# An antibody Fv against a plasmid stabilization protein

The binder covers a surface where a small beta sheet meets neighboring helices, with hydrophobic side chains lying among charged ones. This surface belongs to a plasmid stabilization protein from Candidatus Yanofskybacteria, and the sequence shown may be one domain of it.

Target: MNWSVIITEKAKKSLRRIPRSDYNIISNIIDKLKLNPFLSSVQKLKADTDTWRLRTGNYRIFLKLFPNEKVVFVLNVKRRTATTY

Starting Fv: VH: QVQLVQSGAEVKKPGASVKVSCRASGYTSTNYFVSWVRQAPGQGLEWMGWIFIPRGVKDYSQKLQGRVTMTTDTSTNTVYMELRTLQSDDTAVYYCARGRFIVGSIYFDNGMDVWGQGTTVTVSS VL: DVVMTQSPLSLPVTLGQPASISCRSSQSLVDFDGIDYLNWFQQGPGQSPRRLIYKVSNRSSGVPDRFSGSGSGTDFTLKISRVEAEDVGVYYCMQSSFGPPTFGGGTKVEIK

Predicted structure:
């Protein structure tokens, strides 16, 4: 049974700003989350047991997981910041 | 069949608060969120916010931010909407409406496919 | 906020005749997944709203096939092929592509 992936308005706003070429990377990750949100690149955030971070390319994707309901929320998508660039 | 049953009508004075309940009855899956929508007399529909039933994810309209709080009680399948610092223009019928996620789909239409009967809140001095 | 504009505001119709309601958005509703999240609701006199159509053209369960939706981008239409007495009420479009969700101003359908 596949997981439901829900993208919050905050995350949608971020997704609208990314280059089209990077959209395929994010779309592929969303497809993988539907099958299994516990990907090897997913790390739990220490401050919240329900909140996770996924790294892919130049992006960090913040998730909230509800395993019993098989629901994952994409809370935010952030591009990695380089202070020297 | 799933029904959303709301608490009864309320009459309030300006400055007071109101807390409206919305209880799911009948057999339901747990993949719901509840939206709140209000309708002033003779007016259209205004979205107030939504809350995911299990907990932890919600969003409020910017107009009502700071005055509205939505909470859940999963043991009773009940959602609460509290609106504080009431004014006369908060007089309206308040509806809860259920949205569904389609399991296993990238599709996340949060429509409002089941509506409560409405709760009339009258704010008068 | 996305402004949804409906026309007409009032629509007197004859039983058995077609009816058409227009909804226009202030910006394209095509979301990042290529889908227009445009919904239609009906509110009968003294009743709660009922969802008729989601994602432009998909009928909700139990909605008769005389109701159809069409459109894309900024222009959307709800059609009733043959109006029945139970179709009276106020019809609303709503977009959920962009936060916050926003409703049109409504179209009152009355039997002549």
């Amino acid at each position: 049974m596949n997981w439901s992936v829900i993208i919050t308005e905050k995350a949608k706003k971020s997704l609208r700003r990314i280059p089209r070429s990077d959209y395929n990377i994010i779309s592929n990750i969303i497809d993988k989350l539907k099958l299994n949100p516990f990907l090897s690149s997913v790390q739990k955030l220490k401050a919240d047991t329900d909140t996770w971070r996924l790294r892919t390319g130049n992006y960090r994707i913040f998730l909230k997981l509800f395993p019993n309901e098989k629901v994952v929320f994409v809370l935010n998508v952030k591009r990695r910041t380089a202070t020297t660039y | 069949q799933v029904q959303l049953v709301q608490s009864g009508a309320e009459v309030k004075k300006p400055g007071a608060s109101v807390k409206v309940s919305c209880r799911a009855s009948g057999y339901t899956s747990t993949n719901y969120f509840v939206s709140w929508v209000r309708q002033a007399p003779g007016q259209g529909l205004e979205w107030m916010g939504w809350i995911f039933i299990p907990r932890g994810v919600k969003d409020y309209s910017q107009k009502l931010q700071g005055r509205v709080t939505m909470t859940t009680d999963t043991s009773t399948n009940t959602v609460y909407m509290e609106l504080r610092t009431l004014q006369s223009d908060d007089t309206a019928v308040y509806y809860c409406a259920r949205g569904r996620f389609i399991v296993g789909s990238i599709y996340f239409d949060n429509g409002m496919d089941v509506w409560g009967q409405g709760t009339t809140v009258t704010v008068s001095s | 906020d996305v402004v949804m504009t409906q026309s007409p505001l009032s629509l007197p119709v004859t039983l058995g005749q077609p009816a058409s309601i227009s909804c226009r958005s202030s910006q394209s509703l095509v979301d990042f997944d290529g889908i227009d999240y445009l919904n239609w609701f009906q509110q009968g006199p003294g009743q709660s709203p009922r969802r008729l159509i989601y994602k432009v053209s998909n009928r909700s369960s139990g909605v008769p096939d005389r109701f159809s939706g069409s459109g894309s981008g900024t222009d959307f239409t709800l059609k009733i092929s043959r109006v029945e007495a139970e179709d009276v009420g106020v019809y609303y479009c709503m977009q959920s592509s962009f936060g916050p969700p926003t409703f049109g101003g409504g179209t009152k359908v009355e039997i002549k």

Every structure and outcome here comes from comparing computed models, and none is measured. Binder residues are marked heavy or light, and all others belong to the target. Numbering runs sequentially along each chain, not by an antibody scheme. Each mutant is built on, and compared with, the template: the best design so far.

## The CDR3 loops

What happens with heavy Thr30 to Arg in CDR-H1, plus light Ser97 to Thr and light Phe98 to Met in CDR-L3?

Result: The mutant comes out about level in the prediction, and the starting design remains the template. Heavy position 30 makes no lasting contact either way. Light Met98 lies against Arg16 as the ring did, while light Thr97 loses the serine's backbone hydrogen bonds to Lys12 and Arg16. New CDR-H3 contacts with Ser4 and Val71 may offset that loss.

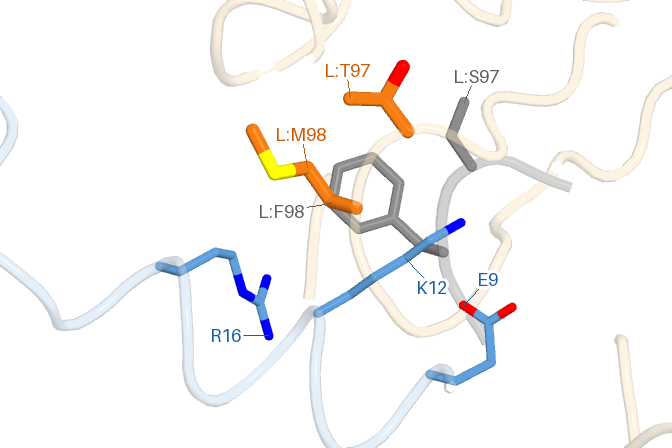
Light Ser97 to Thr and Phe98 to Met near target Glu9, Lys12 and Arg16, with old side chains gray, new ones orange and target residues blue. The close-ups each come from a single predicted structure, whose polar contacts are dashed; only those that persist from model to model count as bonds in the text.

What about heavy Ile106 to Val with heavy Phe108 to Val, both in CDR-H3?

Result: This pair comes out far ahead in the prediction and becomes the template. Heavy Val106 still rests on Ile30 and Lys34. Heavy Phe108 only grazed Ile7, whereas the valine's backbone hydrogen-bonds to Lys12. The binder shifts, bringing heavy Trp47 against Glu9 and heavy Trp50 against Thr8, with a hydrogen bond to Glu9. Light Asp31 gives up its salt bridges to Lys12 and Arg16. The smaller side chains may allow a better seating, though neither swap can be credited alone.

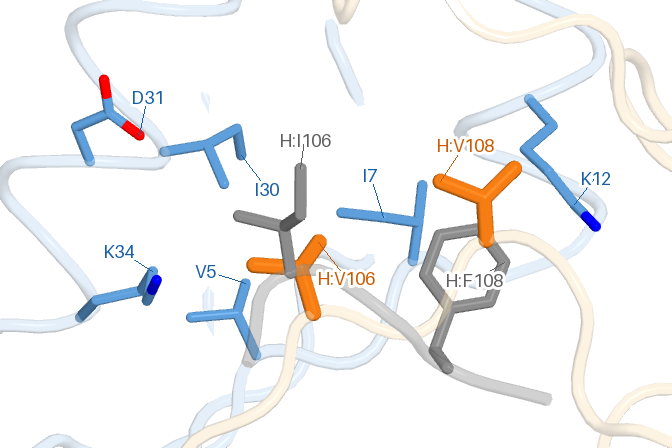
Heavy Ile106 to Val and Phe108 to Val beside target Ile7, Lys12, Ile30 and Lys34.

## CDR-H2 and the face of the sheet

How does heavy Arg55 to Ile in CDR-H2 fare alongside light Ser28 to Glu in CDR-L1?

Result: It falls far behind in the prediction and is dropped. Heavy Ile55 still touches Phe66 and Glu69 and adds Val71, but cannot form the arginine's salt bridge to Glu69. Light Glu28 loses the backbone hydrogen bond to Arg20. The binder also moves, undoing the tryptophan contacts at Thr8 and Glu9, and the return of light Asp31's salt bridges apparently does not compensate.

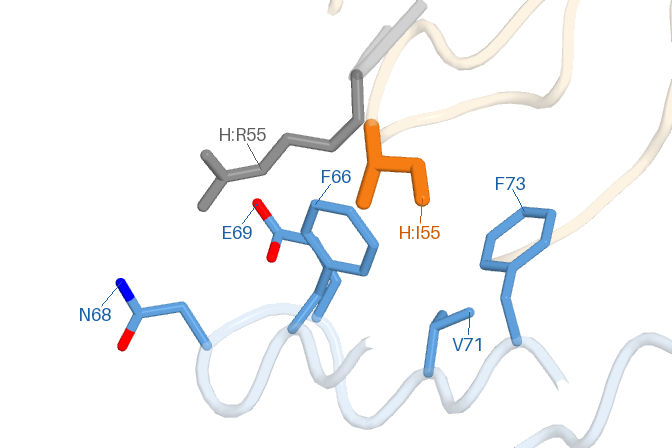
Heavy Arg55 to Ile among target Phe66, Glu69, Val71 and Phe73.

What follows from heavy Phe52 to Tyr in CDR-H2 and light Pro101 to Glu in CDR-L3?

Result: The prediction puts the mutant far behind, so the template stands. Heavy Tyr52 keeps Phe73 but trades Ile6 for Val71. Light Pro101 sat against Glu9, while the glutamate finds no stable partner, perhaps because the acids repel each other. Again the binder moves and the tryptophan contacts at Thr8 and Glu9 are lost.

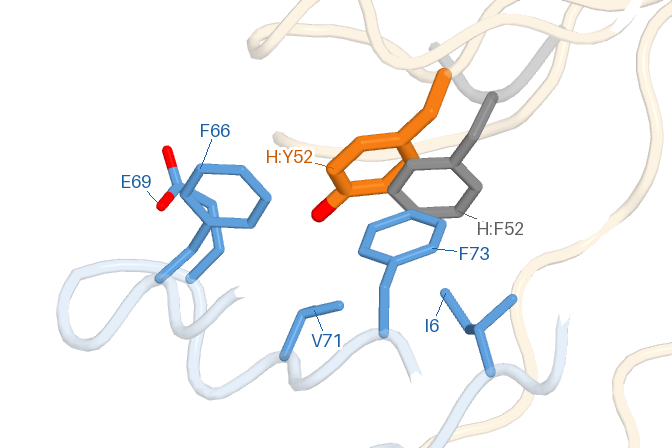
Heavy Phe52 to Tyr near target Ile6, Val71 and Phe73.

## The strand edge and the adjoining helices

Where do heavy Ser105 to Glu and heavy Tyr107 to His in CDR-H3, with light Asp31 to Val in CDR-L1, leave the design?

Result: It comes out ahead in the prediction, and all three swaps enter the template. Heavy Glu105 and His107 preserve the strand-like backbone pairing with Val5 and Ile7, and the histidine lies on Ile6 as the tyrosine did. Light position 31 skims Tyr23 before and after. Heavy Val106 gains Ile7 while heavy Val103 leaves Met1, but these small changes do not clearly explain the gain.

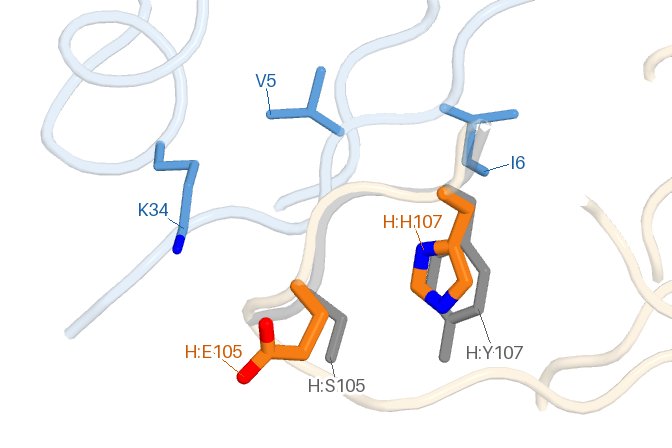
Heavy Tyr107 to His and Ser105 to Glu beside target Val5, Ile6 and Lys34.

What is the effect of heavy Asp59 to Ile in CDR-H2 with light Ser97 to Arg?

Result: The mutant lands far behind in the prediction and is set aside. Heavy Asp59 hydrogen-bonds to the backbone of Glu9 and Lys10, at the start of a helix, where an acid is generally well suited. Isoleucine can only lean on Thr8 and Glu9. Light Arg97 reaches Tyr23 and hydrogen-bonds to it, but light Phe32 loses Leu15 and Ile26, possibly through crowding.

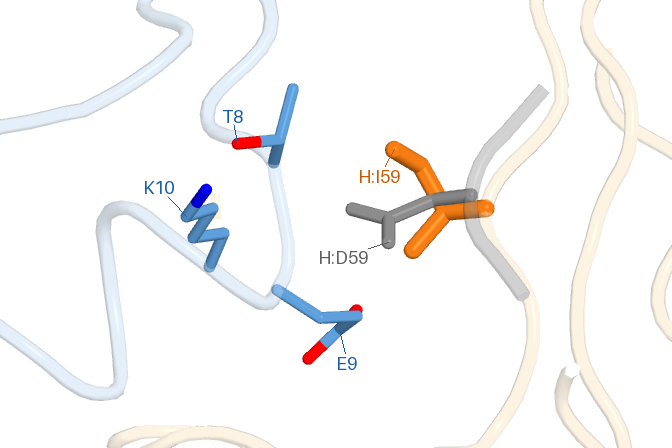
Heavy Asp59 to Ile next to target Thr8, Glu9 and Lys10.

How about heavy Val34 to Ile in CDR-H1 with light Ser96 to Gly in CDR-L3?

Result: The prediction places this mutant ahead, making it the new template. Heavy position 34 has no lasting contact with the target in either form, and light Gly96 keeps the serine's backbone hydrogen bond to Lys12. The contacts leave the improvement unexplained.

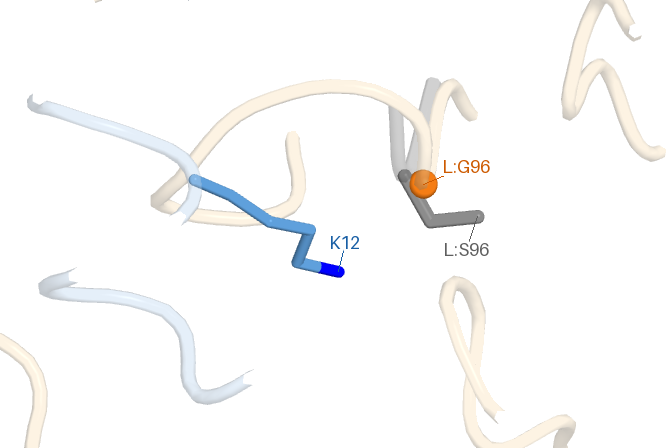
Light Ser96 to Gly beside target Lys12.

What comes of heavy Trp50 to Lys in CDR-H2 and light Ser97 to Trp?

Result: Together they come out far behind in the prediction, and neither is kept. Heavy Trp50 spans Thr8, Glu9 and Phe73. The lysine forms a salt bridge with Glu9, but gives up the rest and brings its positive charge close to Lys12, a likely cost. Light Trp97 settles against Lys12 and Leu15, while light Phe32 loses Ile7.

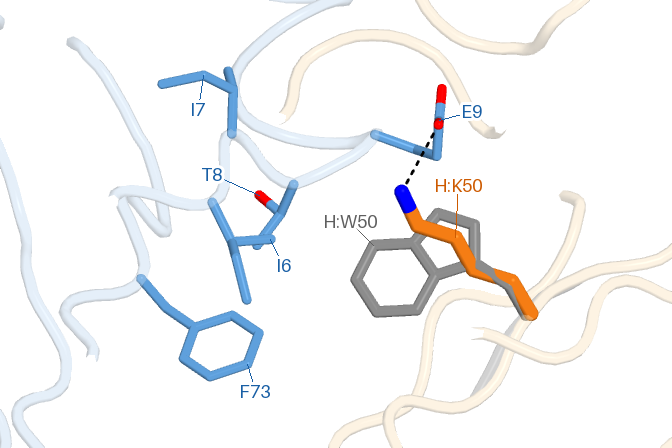
Heavy Trp50 to Lys near target Thr8, Glu9 and Phe73.

What if heavy Arg55 to Tyr is combined with light Phe32 to Trp in CDR-L1?

Result: The two designs are roughly even in the prediction, so the template stays. Heavy Tyr55 loses the salt bridge but spreads over Phe66, Glu69, Val71 and Phe73, which may be a fair exchange. Light Trp32 occupies the same largely hydrophobic pocket as the phenylalanine, formed by Ile7, Leu15, Tyr23, Ile26, Ser27 and Ile30.

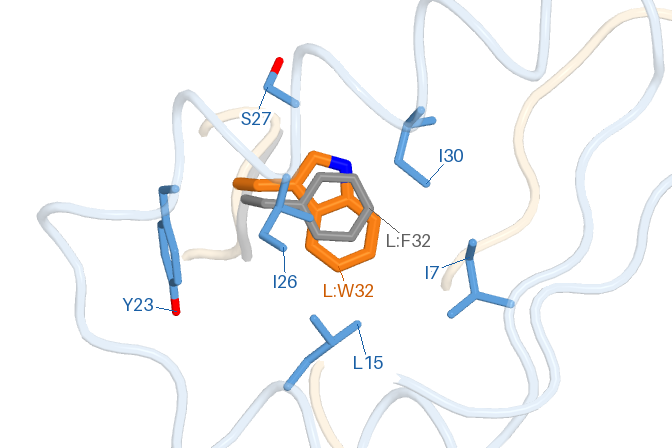
Light Phe32 to Trp among target Ile7, Leu15, Tyr23, Ile26, Ser27 and Ile30.

## CDR-H3 and its neighbors

How does the design respond to heavy Phe33 to Pro in CDR-H1, with heavy Phe101 to Lys and heavy Val108 to Ala in CDR-H3?

Result: It drops far behind in the prediction, and the swaps are discarded. Heavy Phe33 covered Ile6, and heavy Phe101 covered Ser4, Ile6 and Val71. Neither replacement holds on to the target, and heavy Phe52 slips off Ile6 too. Since heavy Ala108 retains the backbone bond to Lys12, the loss of aromatic cover on the sheet seems the likelier cause.

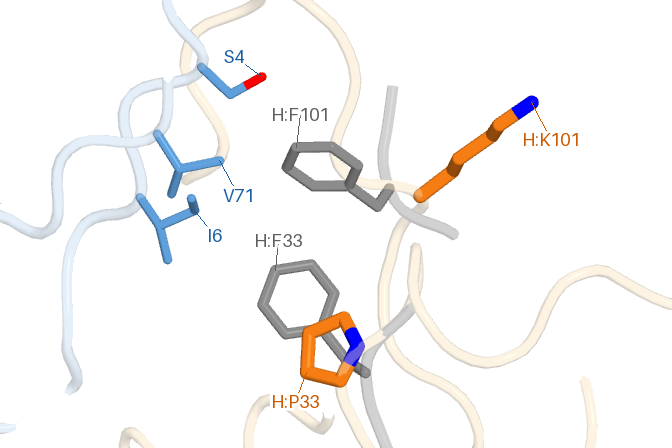
Heavy Phe101 to Lys and Phe33 to Pro near target Ser4, Ile6 and Val71.

What happens when heavy Phe101 to Ile accompanies heavy His107 to Tyr?

Result: The mutant comes out behind in the prediction and is not adopted. Heavy Ile101 merely brushes Ser4 and Ile6 and misses Val71, suggesting that a hydrophobic side chain also needs the ring's reach. Heavy Tyr107 makes the same contacts as the histidine. Farther away, light Ser28 loses its backbone bond to Arg20.

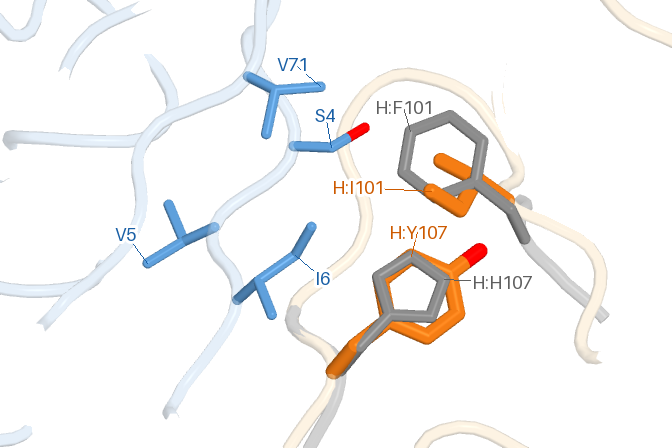
Heavy His107 to Tyr and Phe101 to Ile beside target Ser4, Val5, Ile6 and Val71.

And heavy His107 to Tyr with light Phe98 to His?

Result: This combination finishes far behind in the prediction, leaving the template unchanged. Here heavy Tyr107 pairs with Val5 but loses Ile6 and Ile7. Light His98 stays on Arg16 without reaching Leu15, plausibly because it is smaller and more polar than phenylalanine. The effects of the swaps cannot be separated.

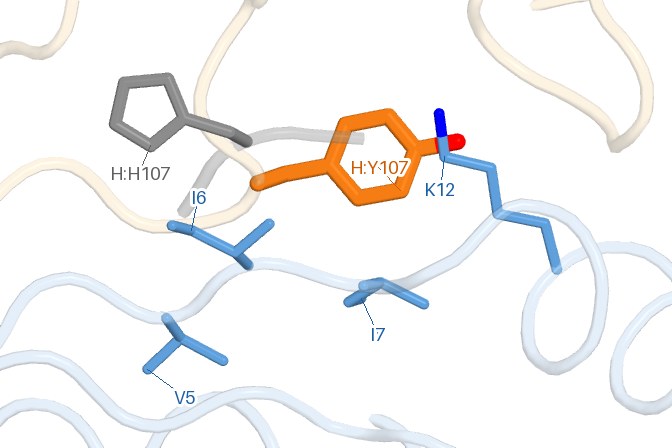
Heavy His107 to Tyr near target Val5, Ile6, Ile7 and Lys12.

What do heavy Phe101 to Gly and heavy Val108 to Tyr do together?

Result: They put the mutant behind in the prediction, and the template holds. With no side chain, heavy Gly101 gives up Ser4, Ile6 and Val71. Heavy Tyr108 keeps the backbone bond to Lys12 and adds packing against Ile7, Lys12 and Leu15, but heavy Val106 loses Ile7 and Lys34. The new ring apparently does not repay these losses.

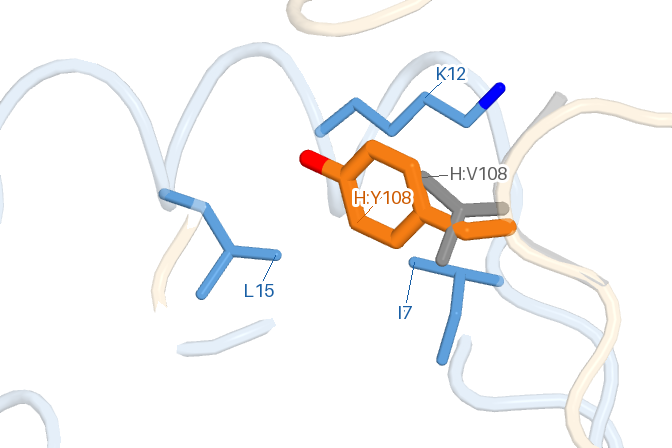
Heavy Val108 to Tyr beside target Ile7, Lys12 and Leu15.

How do heavy His107 to Tyr and heavy Val108 to Tyr fare with light Val30 to Leu in CDR-L1?

Result: The prediction has them behind, so none carries forward. Heavy Tyr107 preserves the strand pairing, and heavy Tyr108 again meets Ile7, Lys12 and Leu15. However, heavy Val106 and light Phe32 lose Ile7, hinting that a large ring at heavy position 108 displaces its neighbors. CDR-L1 also loses its backbone bonds to Arg20, which light Leu30 only grazes.

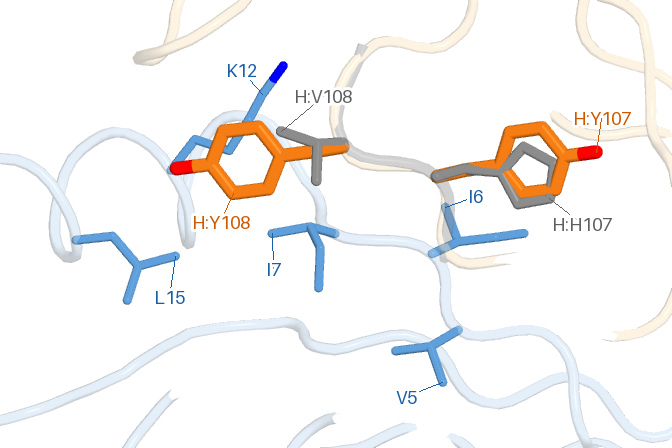
Heavy His107 to Tyr and Val108 to Tyr with target Val5, Ile6, Ile7, Lys12 and Leu15.

What about heavy Phe52 to Gly with light Phe98 to His?

Result: The mutant comes out far behind in the prediction and is dropped. It cannot be placed reliably on the target, so its contacts are unknown. In the template, heavy Phe52 lies on Ile6 and Phe73, and light Phe98 on Leu15 and Arg16. Changing both may remove hydrophobic support from the sheet and the helix at once.

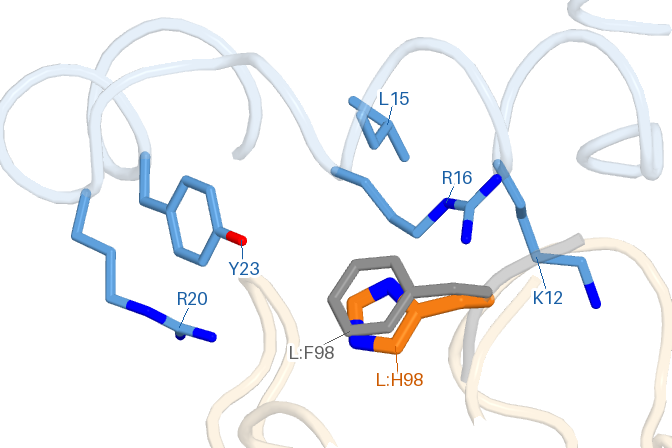
Light Phe98 to His, laid onto the template's pose, near target Lys12, Leu15 and Arg16.

Where does heavy Phe101 to Gln with light Ser97 to Trp end up?

Result: It ends up behind in the prediction, and the template is retained. Heavy Gln101 hydrogen-bonds to Ser4 and to the backbone of Glu69 and Lys70, but leaves Ile6 and Val71. Light Trp97 presses on Lys12 and Leu15, where serine hardly reached the target. These additions seem not to make up for the lost packing, including that of heavy Trp50 on Glu9 and heavy Val106 on Val5.

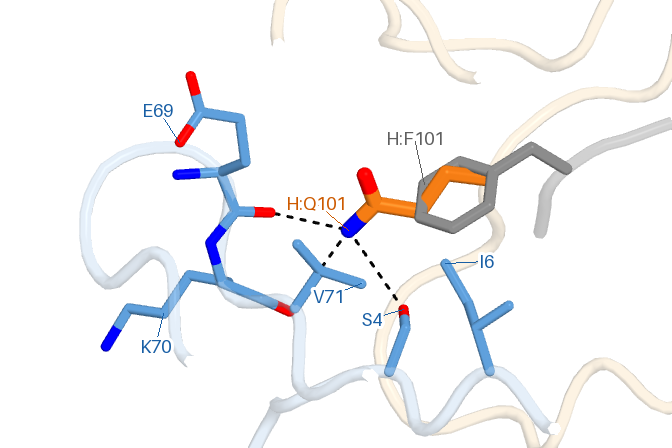
Heavy Phe101 to Gln among target Ser4, Ile6, Glu69, Lys70 and Val71.

## Around the ends of the target's first strand

What is the outcome of heavy Val103 to Ala in CDR-H3 with light Ser97 to Ala?

Result: The prediction shows a near tie, and the template remains. Heavy position 103 only skims Ser4, and light position 97 only skims Lys12, before and after. Side chains so little involved probably have little to lose by shrinking.

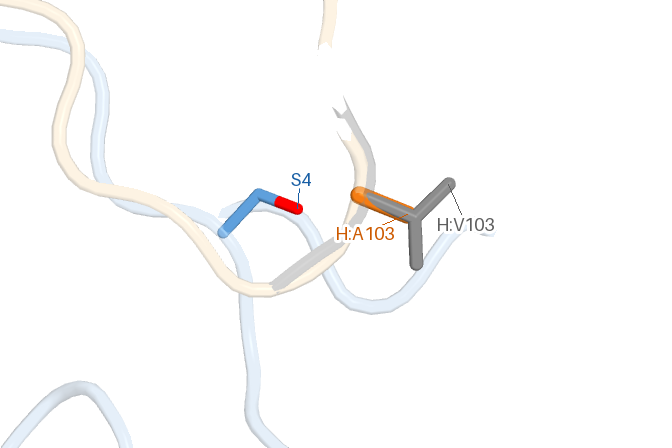
Heavy Val103 to Ala beside target Ser4.

How does heavy Trp50 to Tyr with light Ser28 to Lys compare?

Result: It comes out about level in the prediction and does not replace the template. Heavy Tyr50 stays against Glu9, though without the tryptophan's hydrogen bond or its contacts with Thr8 and Phe73. Given the earlier lysine mutant, an uncharged ring may be what suits this spot. Light Lys28 keeps the bond to Arg20, which runs through the binder's backbone.

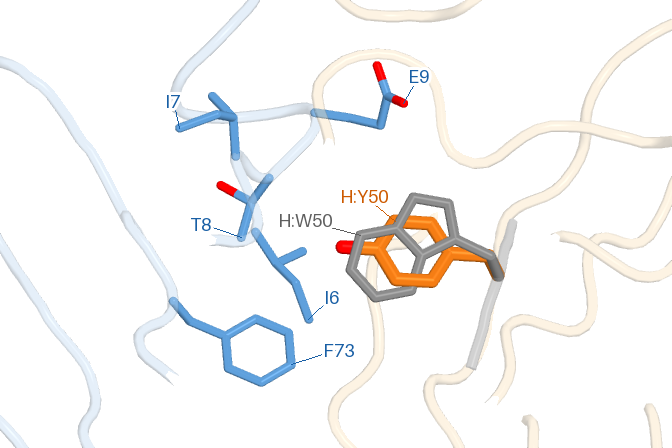
Heavy Trp50 to Tyr near target Thr8, Glu9 and Phe73.

## The whole interface

The best design comes out far ahead of the start in the prediction, with a confidently modelled interface. Its heavy chain carries Val34 to Ile, Ser105 to Glu, Ile106 to Val, Tyr107 to His and Phe108 to Val. Its light chain carries Asp31 to Val and Ser96 to Gly.

Final Fv: VH: QVQLVQSGAEVKKPGASVKVSCRASGYTSTNYFISWVRQAPGQGLEWMGWIFIPRGVKDYSQKLQGRVTMTTDTSTNTVYMELRTLQSDDTAVYYCARGRFIVGEVHVDNGMDVWGQGTTVTVSS VL: DVVMTQSPLSLPVTLGQPASISCRSSQSLVVFDGIDYLNWFQQGPGQSPRRLIYKVSNRSSGVPDRFSGSGSGTDFTLKISRVEAEDVGVYYCMQGSFGPPTFGGGTKVEIK

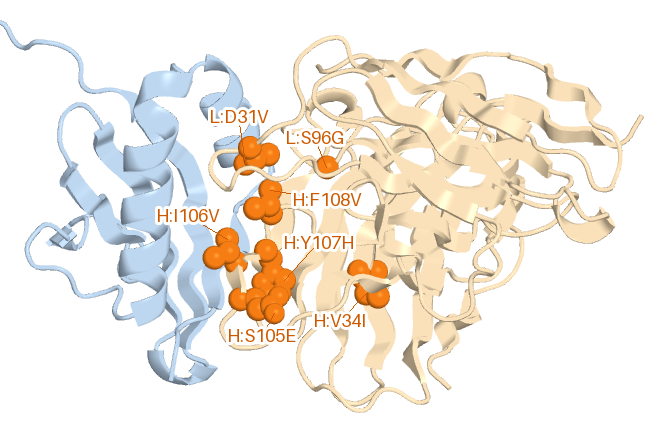
The final complex, with the target pale blue, the binder pale orange and side chains that differ from the start as orange spheres.

Because the swaps come in groups, what this target wants at any single position is an inference. The predictions favor a CDR-H3 whose backbone pairs with target Val5 and Ile7, with compact valines at heavy 106 and 108 and histidine at heavy 107. They also favor phenylalanines at heavy 33, 52 and 101, covering the sheet around Ile6, Val71 and Phe73.

Near target Glu9, the preferred arrangement is an aromatic ring at heavy 50, aspartate at heavy 59 and proline at light 101. Heavy 55 accepts arginine or tyrosine beside Phe66 and Glu69. On the helical side, light 32 suits phenylalanine or tryptophan, light 98 suits a nonpolar side chain against Arg16, and the CDR-L1 backbone holds Arg20.

The predictions argue against removing the rings that cover the sheet, adding bulk at heavy 108 or light 97, putting histidine at light 98, and placing like charges beside target Glu9 or Lys12.